Nanobody mutations against a Photobacterium DUF3316 domain-containing protein

The target was a DUF3316 domain-containing protein from Photobacterium, possibly a single domain of it.

Target sequence: MMIKLLSAVVLAGMSLSVQAFSWTSYQDTRHFTAAAGSDKAQVTQQGVSLSKTIQTATPRQLKRSLGIYDHGLRSRSVNVSQTQLVVQEFFTQSGTPQYQAIVKVSYNYDVQNRSRD

Starting nanobody, numbered sequentially along the chain: QVQLVESGGGLVQAGGSLRLSCAASGFTFNILASAWYRQAPGKEREWVAAIGLLAPEPRYADSVKGRFTISRDNAKNTVYLQMNSLKPEDTAVYYCNVLIPPKPGEDYEYWGQGTQVTVSA

A model of the two together, with the target as the first chain:
Amino acid sequence: MMIKLLSAVVLAGMSLSVQAFSWTSYQDTRHFTAAAGSDKAQVTQQGVSLSKTIQTATPRQLKRSLGIYDHGLRSRSVNVSQTQLVVQEFFTQSGTPQYQAIVKVSYNYDVQNRSRD
Amino acid sequence: QVQLVESGGGLVQAGGSLRLSCAASGFTFNILASAWYRQAPGKEREWVAAIGLLAPEPRYADSVKGRFTISRDNAKNTVYLQMNSLKPEDTAVYYCNVLIPPKPGEDYEYWGQGTQVTVSA
């Protein structure tokens, strides 16, 4: 997490409601199972499709999809820095393979840190 | 063309349950975010519940927390609202709302036609 807060939150123990325009930058990762099934190519393609969709999503789409509702969110700051596709193979007791595509999303957003009025 | 069809509404006694469904069709993209809204006669439309594709958990209006559950089936492009412990105050037309990109980078929001829920005392 990169913190752009230059205010009294950083100023050590003073309870200053300090600068209404200080910013905190967040970076985080989410995982999503995009597909599962017995057809590896299909599962992989569904994972690729979701990854591309997320990489091209607008900030508003990302905000709602990620569930970011922080007060003071800078809506246009929501962005994806990367996606990673992981396709896992599992075997049933009979040896039949099953696949799961997981999309890992790394994203950033800024929140204006405002004192409560 | 994107179409949303809500179903599962109807008349139910107070304390009862209903499950609303919102089936989306006419696109090949993932639903990135879903929500339910409701509008009672003479009132403004109000938000009820929301679920994001990548969100850790759904969100609810205070008036329905603990009674309503939003969920989704991504394979069927369907969003559900399980409504338990219904009260006469829940009487409204319920609308499904979804956010999908019909093209990459475009921000499209779609609404269903609504389904009536009536809760009798």
């Amino acid at each position: 997490m990169m913190i752009k807060l230059l205010s009294a939150v950083v100023l050590a123990g003073m309870s200053l409601s300090v600068q209404a325009f200080s910013w905190t930058s967040y970076q985080d990762t989410r995982h999503f199972t995009a597909a599962a099934g017995s057809d590896k190519a299909q599962v992989t393609q569904q994972g690729v499709s979701l990854s591309k969709t997320i990489q091209t999503a607008t900030p508003r789409q990302l905000k709602r999809s990620l569930g970011i509702y922080d007060h003071g969110l800078r809506s246009r700051s929501v962005n994806v820095s990367q996606t990673q596709l992981v396709v896992q193979e599992f075997f049933t007791q009979s040896g039949t393979p099953q696949y799961q595509a997981i999309v890992k999303v790394s994203y950033n957003y800024d929140v204006q840190n405002r004192s409560r009025d | 063309q994107v179409q949303l069809v809500e179903s599962g509404g109807g008349l139910v006694q107070a304390g009862g349950s209903l499950r609303l469904s919102c089936a989306a069709s006419g696109f090949t993209f993932n639903i990135l975010a879903s929500a339910w809204y409701r509008q009672a006669p003479g009132k403004e439309r109000e938000w009820v519940a929301a679920i994001g594709l990548l969100a850790p958990e759904p969100r609810y209006a205070d008036s329905v927390k603990g009674r309503f559950t939003i969920s989704r089936d991504n394979a069927k492009n369907t969003v559900y609202l399980q409504m338990n412990s219904l009260k006469p105050e829940d009487t409204a037309v319920y609308y499904c709302n979804v956010l999908i990109p019909p093209k990459p980078g475009e921000d499209y929001e779609y609404w269903g036609q609504g389904t009536q829920v009536t809760v009798s005392a």

All structures were computed, and every effect reported here rests on a model's assessment of the predicted interface, with nothing measured.

The first mutant, L32Q/P104T, came out far behind the starting design in the prediction. In the binder's CDR1, Leu32 had rested against the target's helical Thr53 and Gln61, with a backbone hydrogen bond to Ser65, while Pro104 in CDR3 had touched target Thr56. The mutant could not be placed reliably, and this pair alone did not show which mutation was responsible.

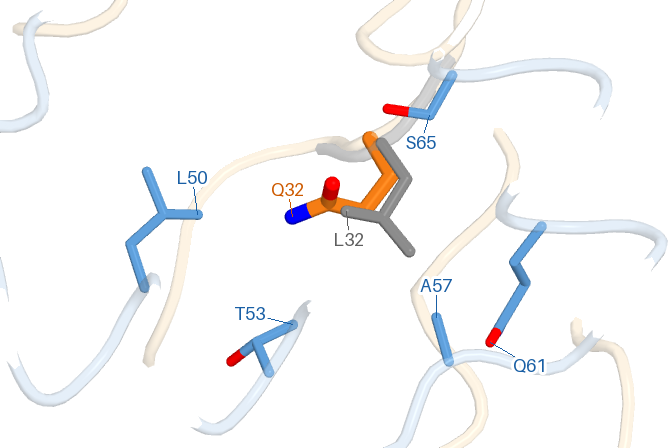
L32Q overlaid on the earlier pose near target Thr53, Gln61 and Ser65, with the old side chain gray, the new one orange and target residues blue. The close-ups each come from a single predicted structure, whose polar contacts are dashed; the description keeps to bonds found in a majority of the models.

L32Q alone was also strongly disfavored by the calculation. Gln32 only grazed target Thr53 and Ser65. The binder gained contacts with target Leu66 and Tyr69 but lost those with Leu50 and Arg30, suggesting that a polar amide could not hold CDR1 against the helical surface as leucine had.

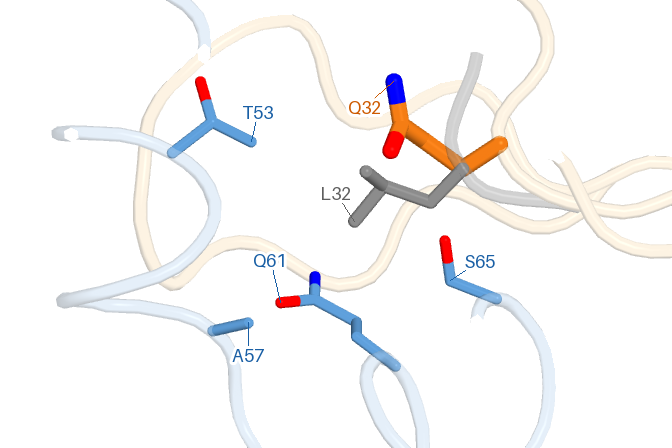
L32Q beside target Thr53, Ala57, Gln61 and Ser65.

S34L/L54P was predicted to weaken binding greatly. Binder Ser34 had hardly reached target Arg64, but Leu54 in CDR2 had nestled among target Phe32, Ile54 and Leu66, its backbone hydrogen-bonded to Arg30 and Ser65. Proline lacks both leucine's reach and a backbone NH, a plausible cause, although the mutations were not separated and no dependable pose emerged.

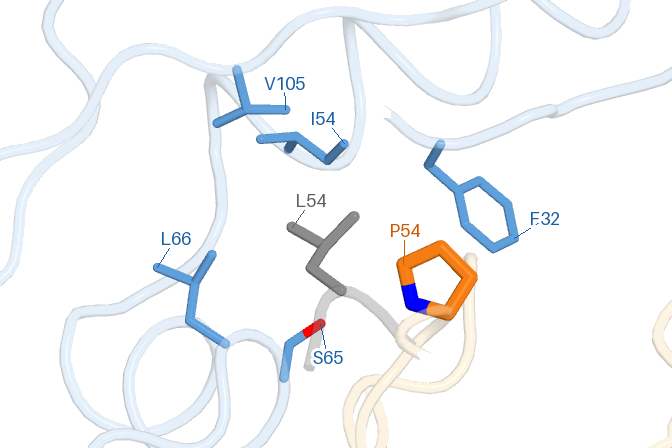
L54P overlaid on the earlier pose near target Phe32, Ile54, Ser65 and Leu66.

With L99A, predicted binding was improved, and this mutant became the best design so far. Leu99 in CDR3 had pressed against target Gln61 and Arg64. Alanine merely brushed them, while binder Tyr108 gained a backbone hydrogen bond to Gln61. Removing a bulky hydrocarbon from this polar patch may have let the loop settle better.

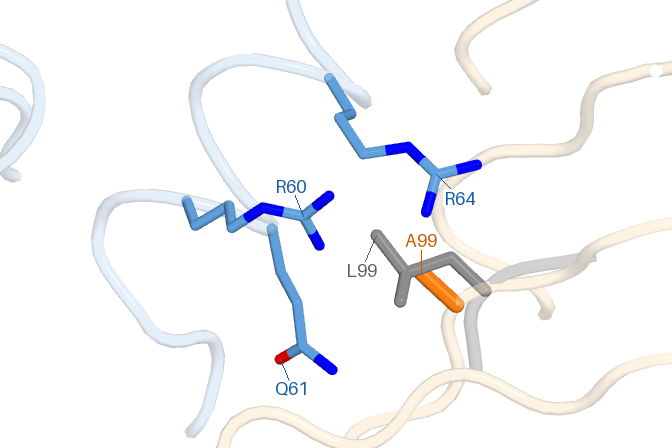
L99A beside target Arg60, Gln61 and Arg64.

L54W, made on the L99A design, was predicted to be highly deleterious. No reliable complex was modelled to replace the one in which Leu54 met target Phe32, Ile54 and Leu66. Tryptophan is hydrophobic too, so its size and rigid shape were the likely problem.

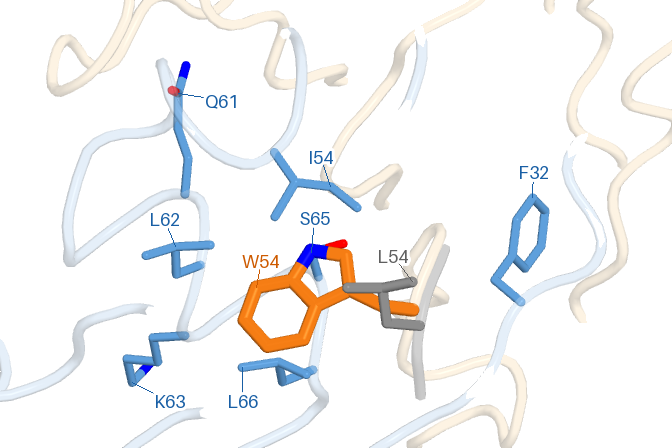
L54W overlaid on the earlier pose near target Phe32, Ile54, Ser65 and Leu66.

D107N was predicted to be about neutral and was not kept. Asp107 in CDR3 had formed a salt bridge with target Arg60 and a hydrogen bond with Thr58, whereas the uncharged asparagine held no lasting contact. Those interactions apparently added little, as is common for polar pairs that compete with water.

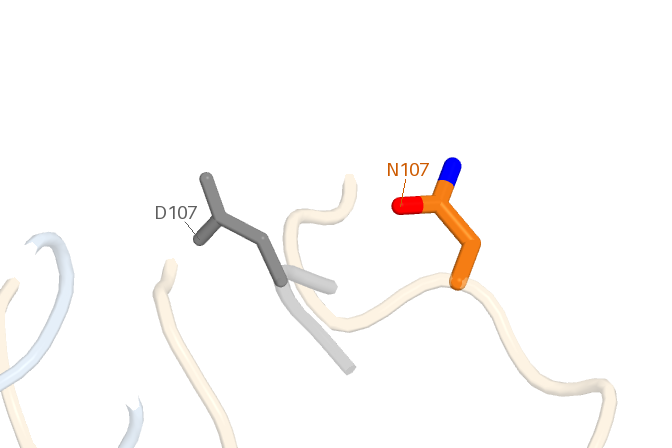
D107N, with the old binder overlaid on the new pose and no target residue close enough to draw.

The calculation strongly disfavored G52F. Gly52 in CDR2 had lain just within reach of target Arg64 and Ser65, and the mutant's placement was uncertain. A phenyl ring probably found no room so near the backbone hydrogen bonds between CDR2 and Ser65.

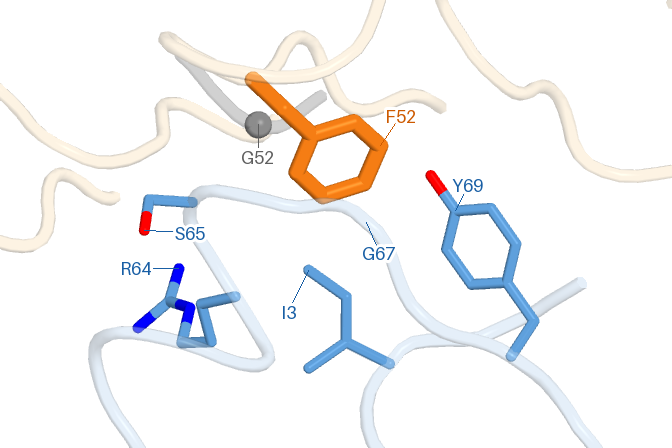
G52F near target Arg64, Ser65, Gly67 and Tyr69.

N30W/G52A came out ahead in the prediction and was carried forward with L99A. Asn30 in CDR1 had contacted only target Leu50. Trp30 spread across the strand residues Phe32 and Ala34 and the helix residues Gln46, Ser49, Leu50 and Thr53, hydrogen-bonding to Ser49 and, through backbone, to Thr53. Ala52 settled against target Ser65, and binder Phe29 and Pro101 reached Thr56, though binder Leu53 lost its backbone bond to Ser65. The broad indole suited this partly hydrophobic surface, but neither mutation was tested alone, so they shared the credit.

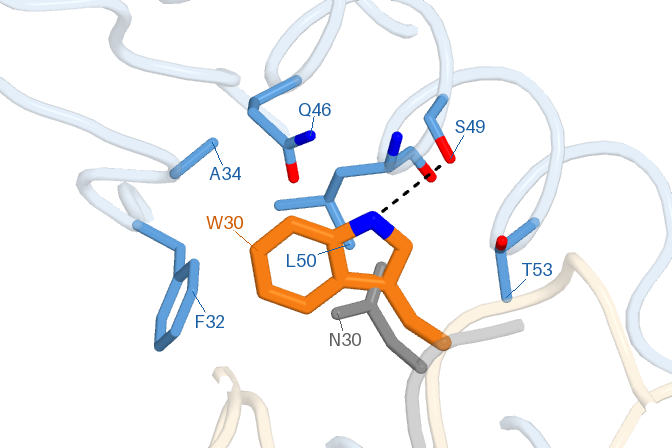
N30W beside target Phe32, Ala34, Gln46, Ser49, Leu50 and Thr53.

L54H fell far behind the best design so far in the prediction. Leu54 had still been lodged against target Phe32, Ile54, Ser65 and Leu66, and histidine yielded no trustworthy pose. Together with the tryptophan result, this suggested a site suited to an aliphatic side chain and poorly suited to flat rings, polar or otherwise.

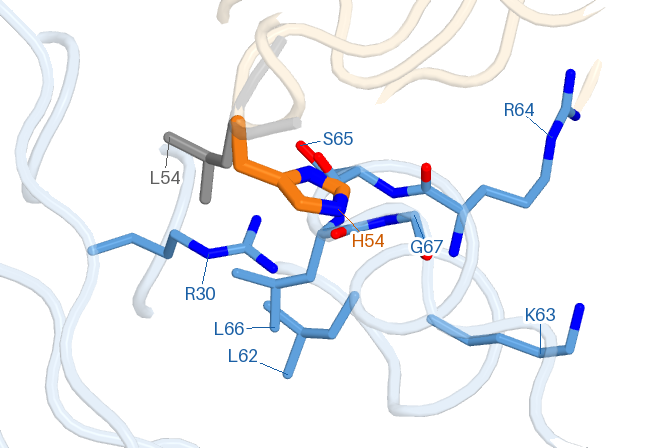
L54H overlaid on the earlier pose near target Arg30, Ser65 and Leu66.

L53I was predicted to weaken binding. The new isoleucine in CDR2 kept leucine's contact with target Phe32 and added Leu50. However, binder Leu54 lost Phe32 while gaining Val105, and binder Leu32 lost Ala57 and its backbone bond to Ser65. Branching next to the backbone may have displaced these neighbors.

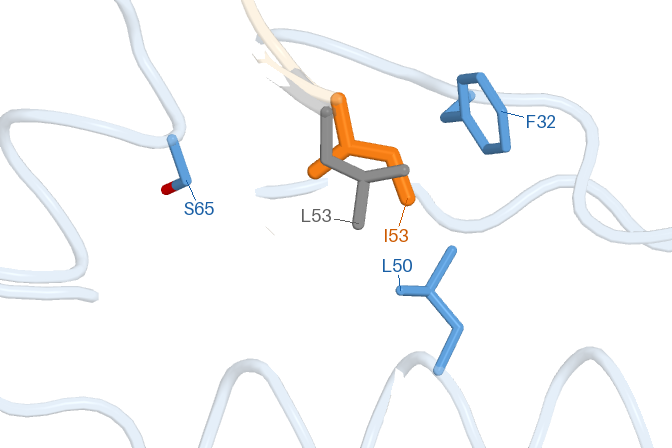
L53I beside target Phe32, Leu50 and Ser65.

For L53Y/A99S, predicted binding was sharply reduced. Binder Leu53 had leaned on target Phe32, and Ala99 had only skimmed Gln61 and Arg64. Tyrosine may have been too large for a position sensitive even to isoleucine, but without a credible pose or separate mutants, a cost from serine could not be excluded.

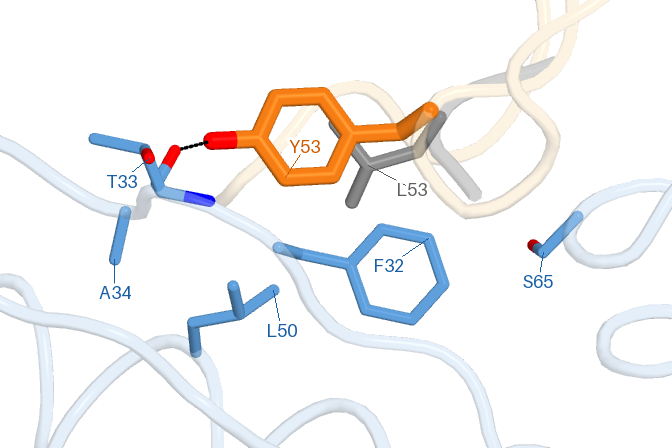
L53Y near target Phe32, Ala34, Leu50 and Ser65.

A52D was strongly disfavored by the calculation. The methyl group of binder Ala52 had fitted against target Ser65, and the aspartate mutant could not be positioned with confidence. As with phenylalanine, crowding was a likely cause, perhaps compounded here by burial of a charge.

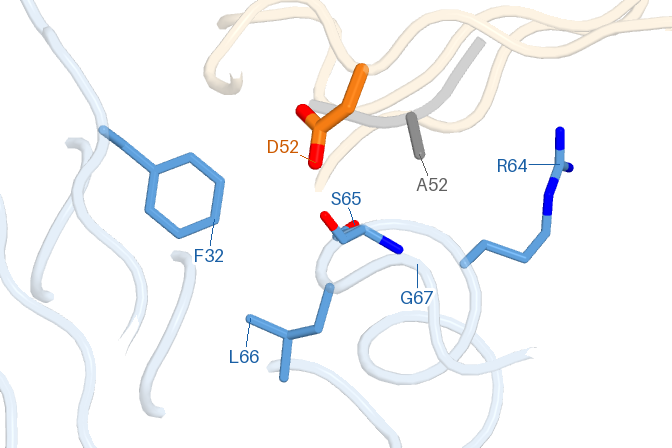
A52D near target Arg64, Ser65, Leu66 and Gly67.

A55S/E109D was predicted to be beneficial, and both mutations joined the best design so far. Ser55 in CDR2 retained alanine's backbone hydrogen bond to target Ser65. Asp109 in CDR3 preserved glutamate's salt bridges to Arg60 and Arg64 and added a hydrogen bond to Gln61. Binder Ala99 also closed on Gln61, and Asp107 gained a backbone bond to Arg60. The shorter acid may have drawn CDR3 nearer, though its effect was not isolated from that of serine.

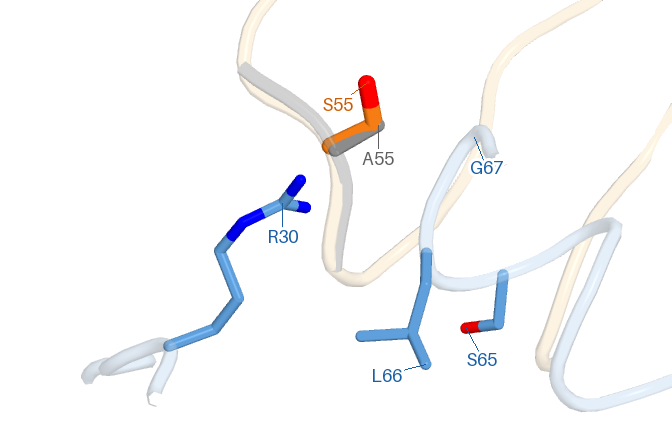
A55S beside target Arg30, Ser65, Leu66 and Gly67.

W30P/S55A was predicted to be severely deleterious. It left no dependable pose, removing the ring of binder Trp30 from the surface around target Phe32 and Leu50 and restoring alanine beside Ser65. Since earlier designs had accommodated Ala55, the likelier cause was proline, which covers little surface and constrains the loop.

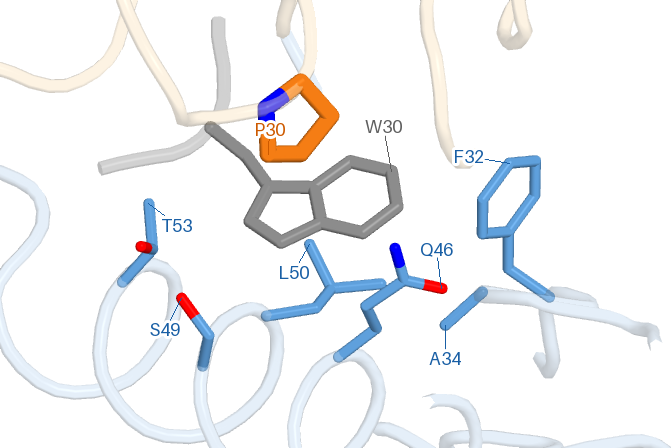
W30P near target Phe32, Ala34, Ser49, Leu50 and Thr53.

N97H came out behind in the prediction. Histidine at the base of CDR3 kept asparagine's hydrogen bond to target Arg64, but binder Asp107 lost Thr58 and its backbone bond to Arg60. The larger ring may have shifted the loop, although these losses were an incomplete explanation, given how little D107N had mattered.

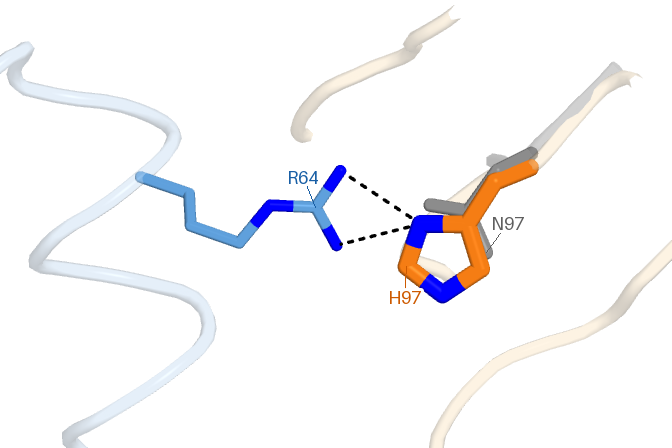
N97H beside target Arg64.

L53P was predicted to weaken binding substantially. Proline scarcely reached target Phe32, where leucine had made firm contact. Binder Trp30 also lost its hydrogen bond to Ser49, and binder Leu32 drew away from Ala57 and Ser65. As with isoleucine, altering this CDR2 position seemed to unsettle CDR1.

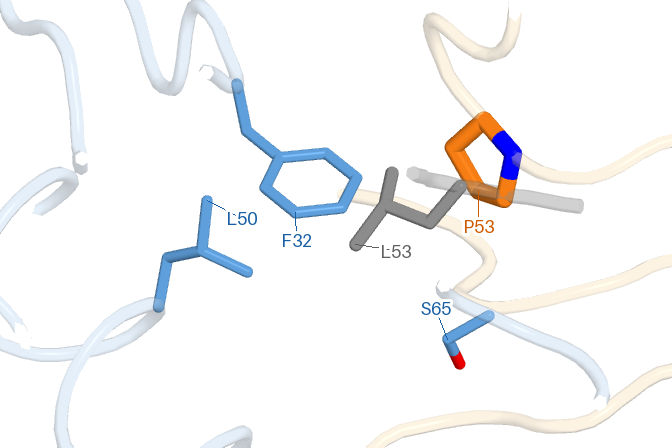
L53P beside target Phe32, Leu50 and Ser65.

The best design overall carried N30W/G52A/A55S/L99A/E109D. It came out far ahead of the starting nanobody in the prediction, with a confidently modelled interface.

Final sequence: QVQLVESGGGLVQAGGSLRLSCAASGFTFWILASAWYRQAPGKEREWVAAIALLSPEPRYADSVKGRFTISRDNAKNTVYLQMNSLKPEDTAVYYCNVAIPPKPGEDYDYWGQGTQVTVSA

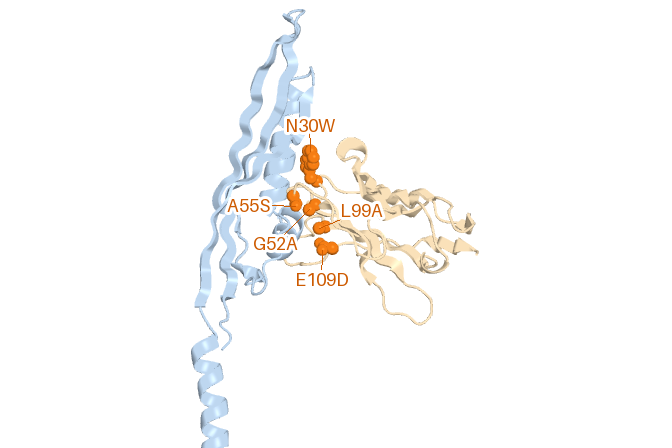
The final complex, with the target pale blue, the binder pale orange and side chains that differ from the start shown as orange spheres.

Against this target, the predictions favored hydrophobic CDR1 and CDR2 residues covering the surface around target Phe32, Leu50, Thr53, Ile54 and Leu66. That meant leucine at binder positions 32, 53 and 54, and tryptophan at 30, whose gain was seen only together with Ala52. Position 52 suited glycine or alanine, and the backbones of binder residues 32, 54 and 55 stayed hydrogen-bonded to target Ser65.

Facing target Arg60, Gln61 and Arg64, the predictions favored compact CDR3 side chains: alanine at 99, asparagine at 97 and an acid at 109, where aspartate came out ahead when paired with Ser55. The charge at 107 appeared dispensable. They argued against glutamine at 32, bulk or charge at 52, isoleucine or proline at 53, tryptophan or histidine at 54, and histidine at 97. Proline at 30 or 54 and tyrosine at 53 were also suspect, though each was tried only in a pair.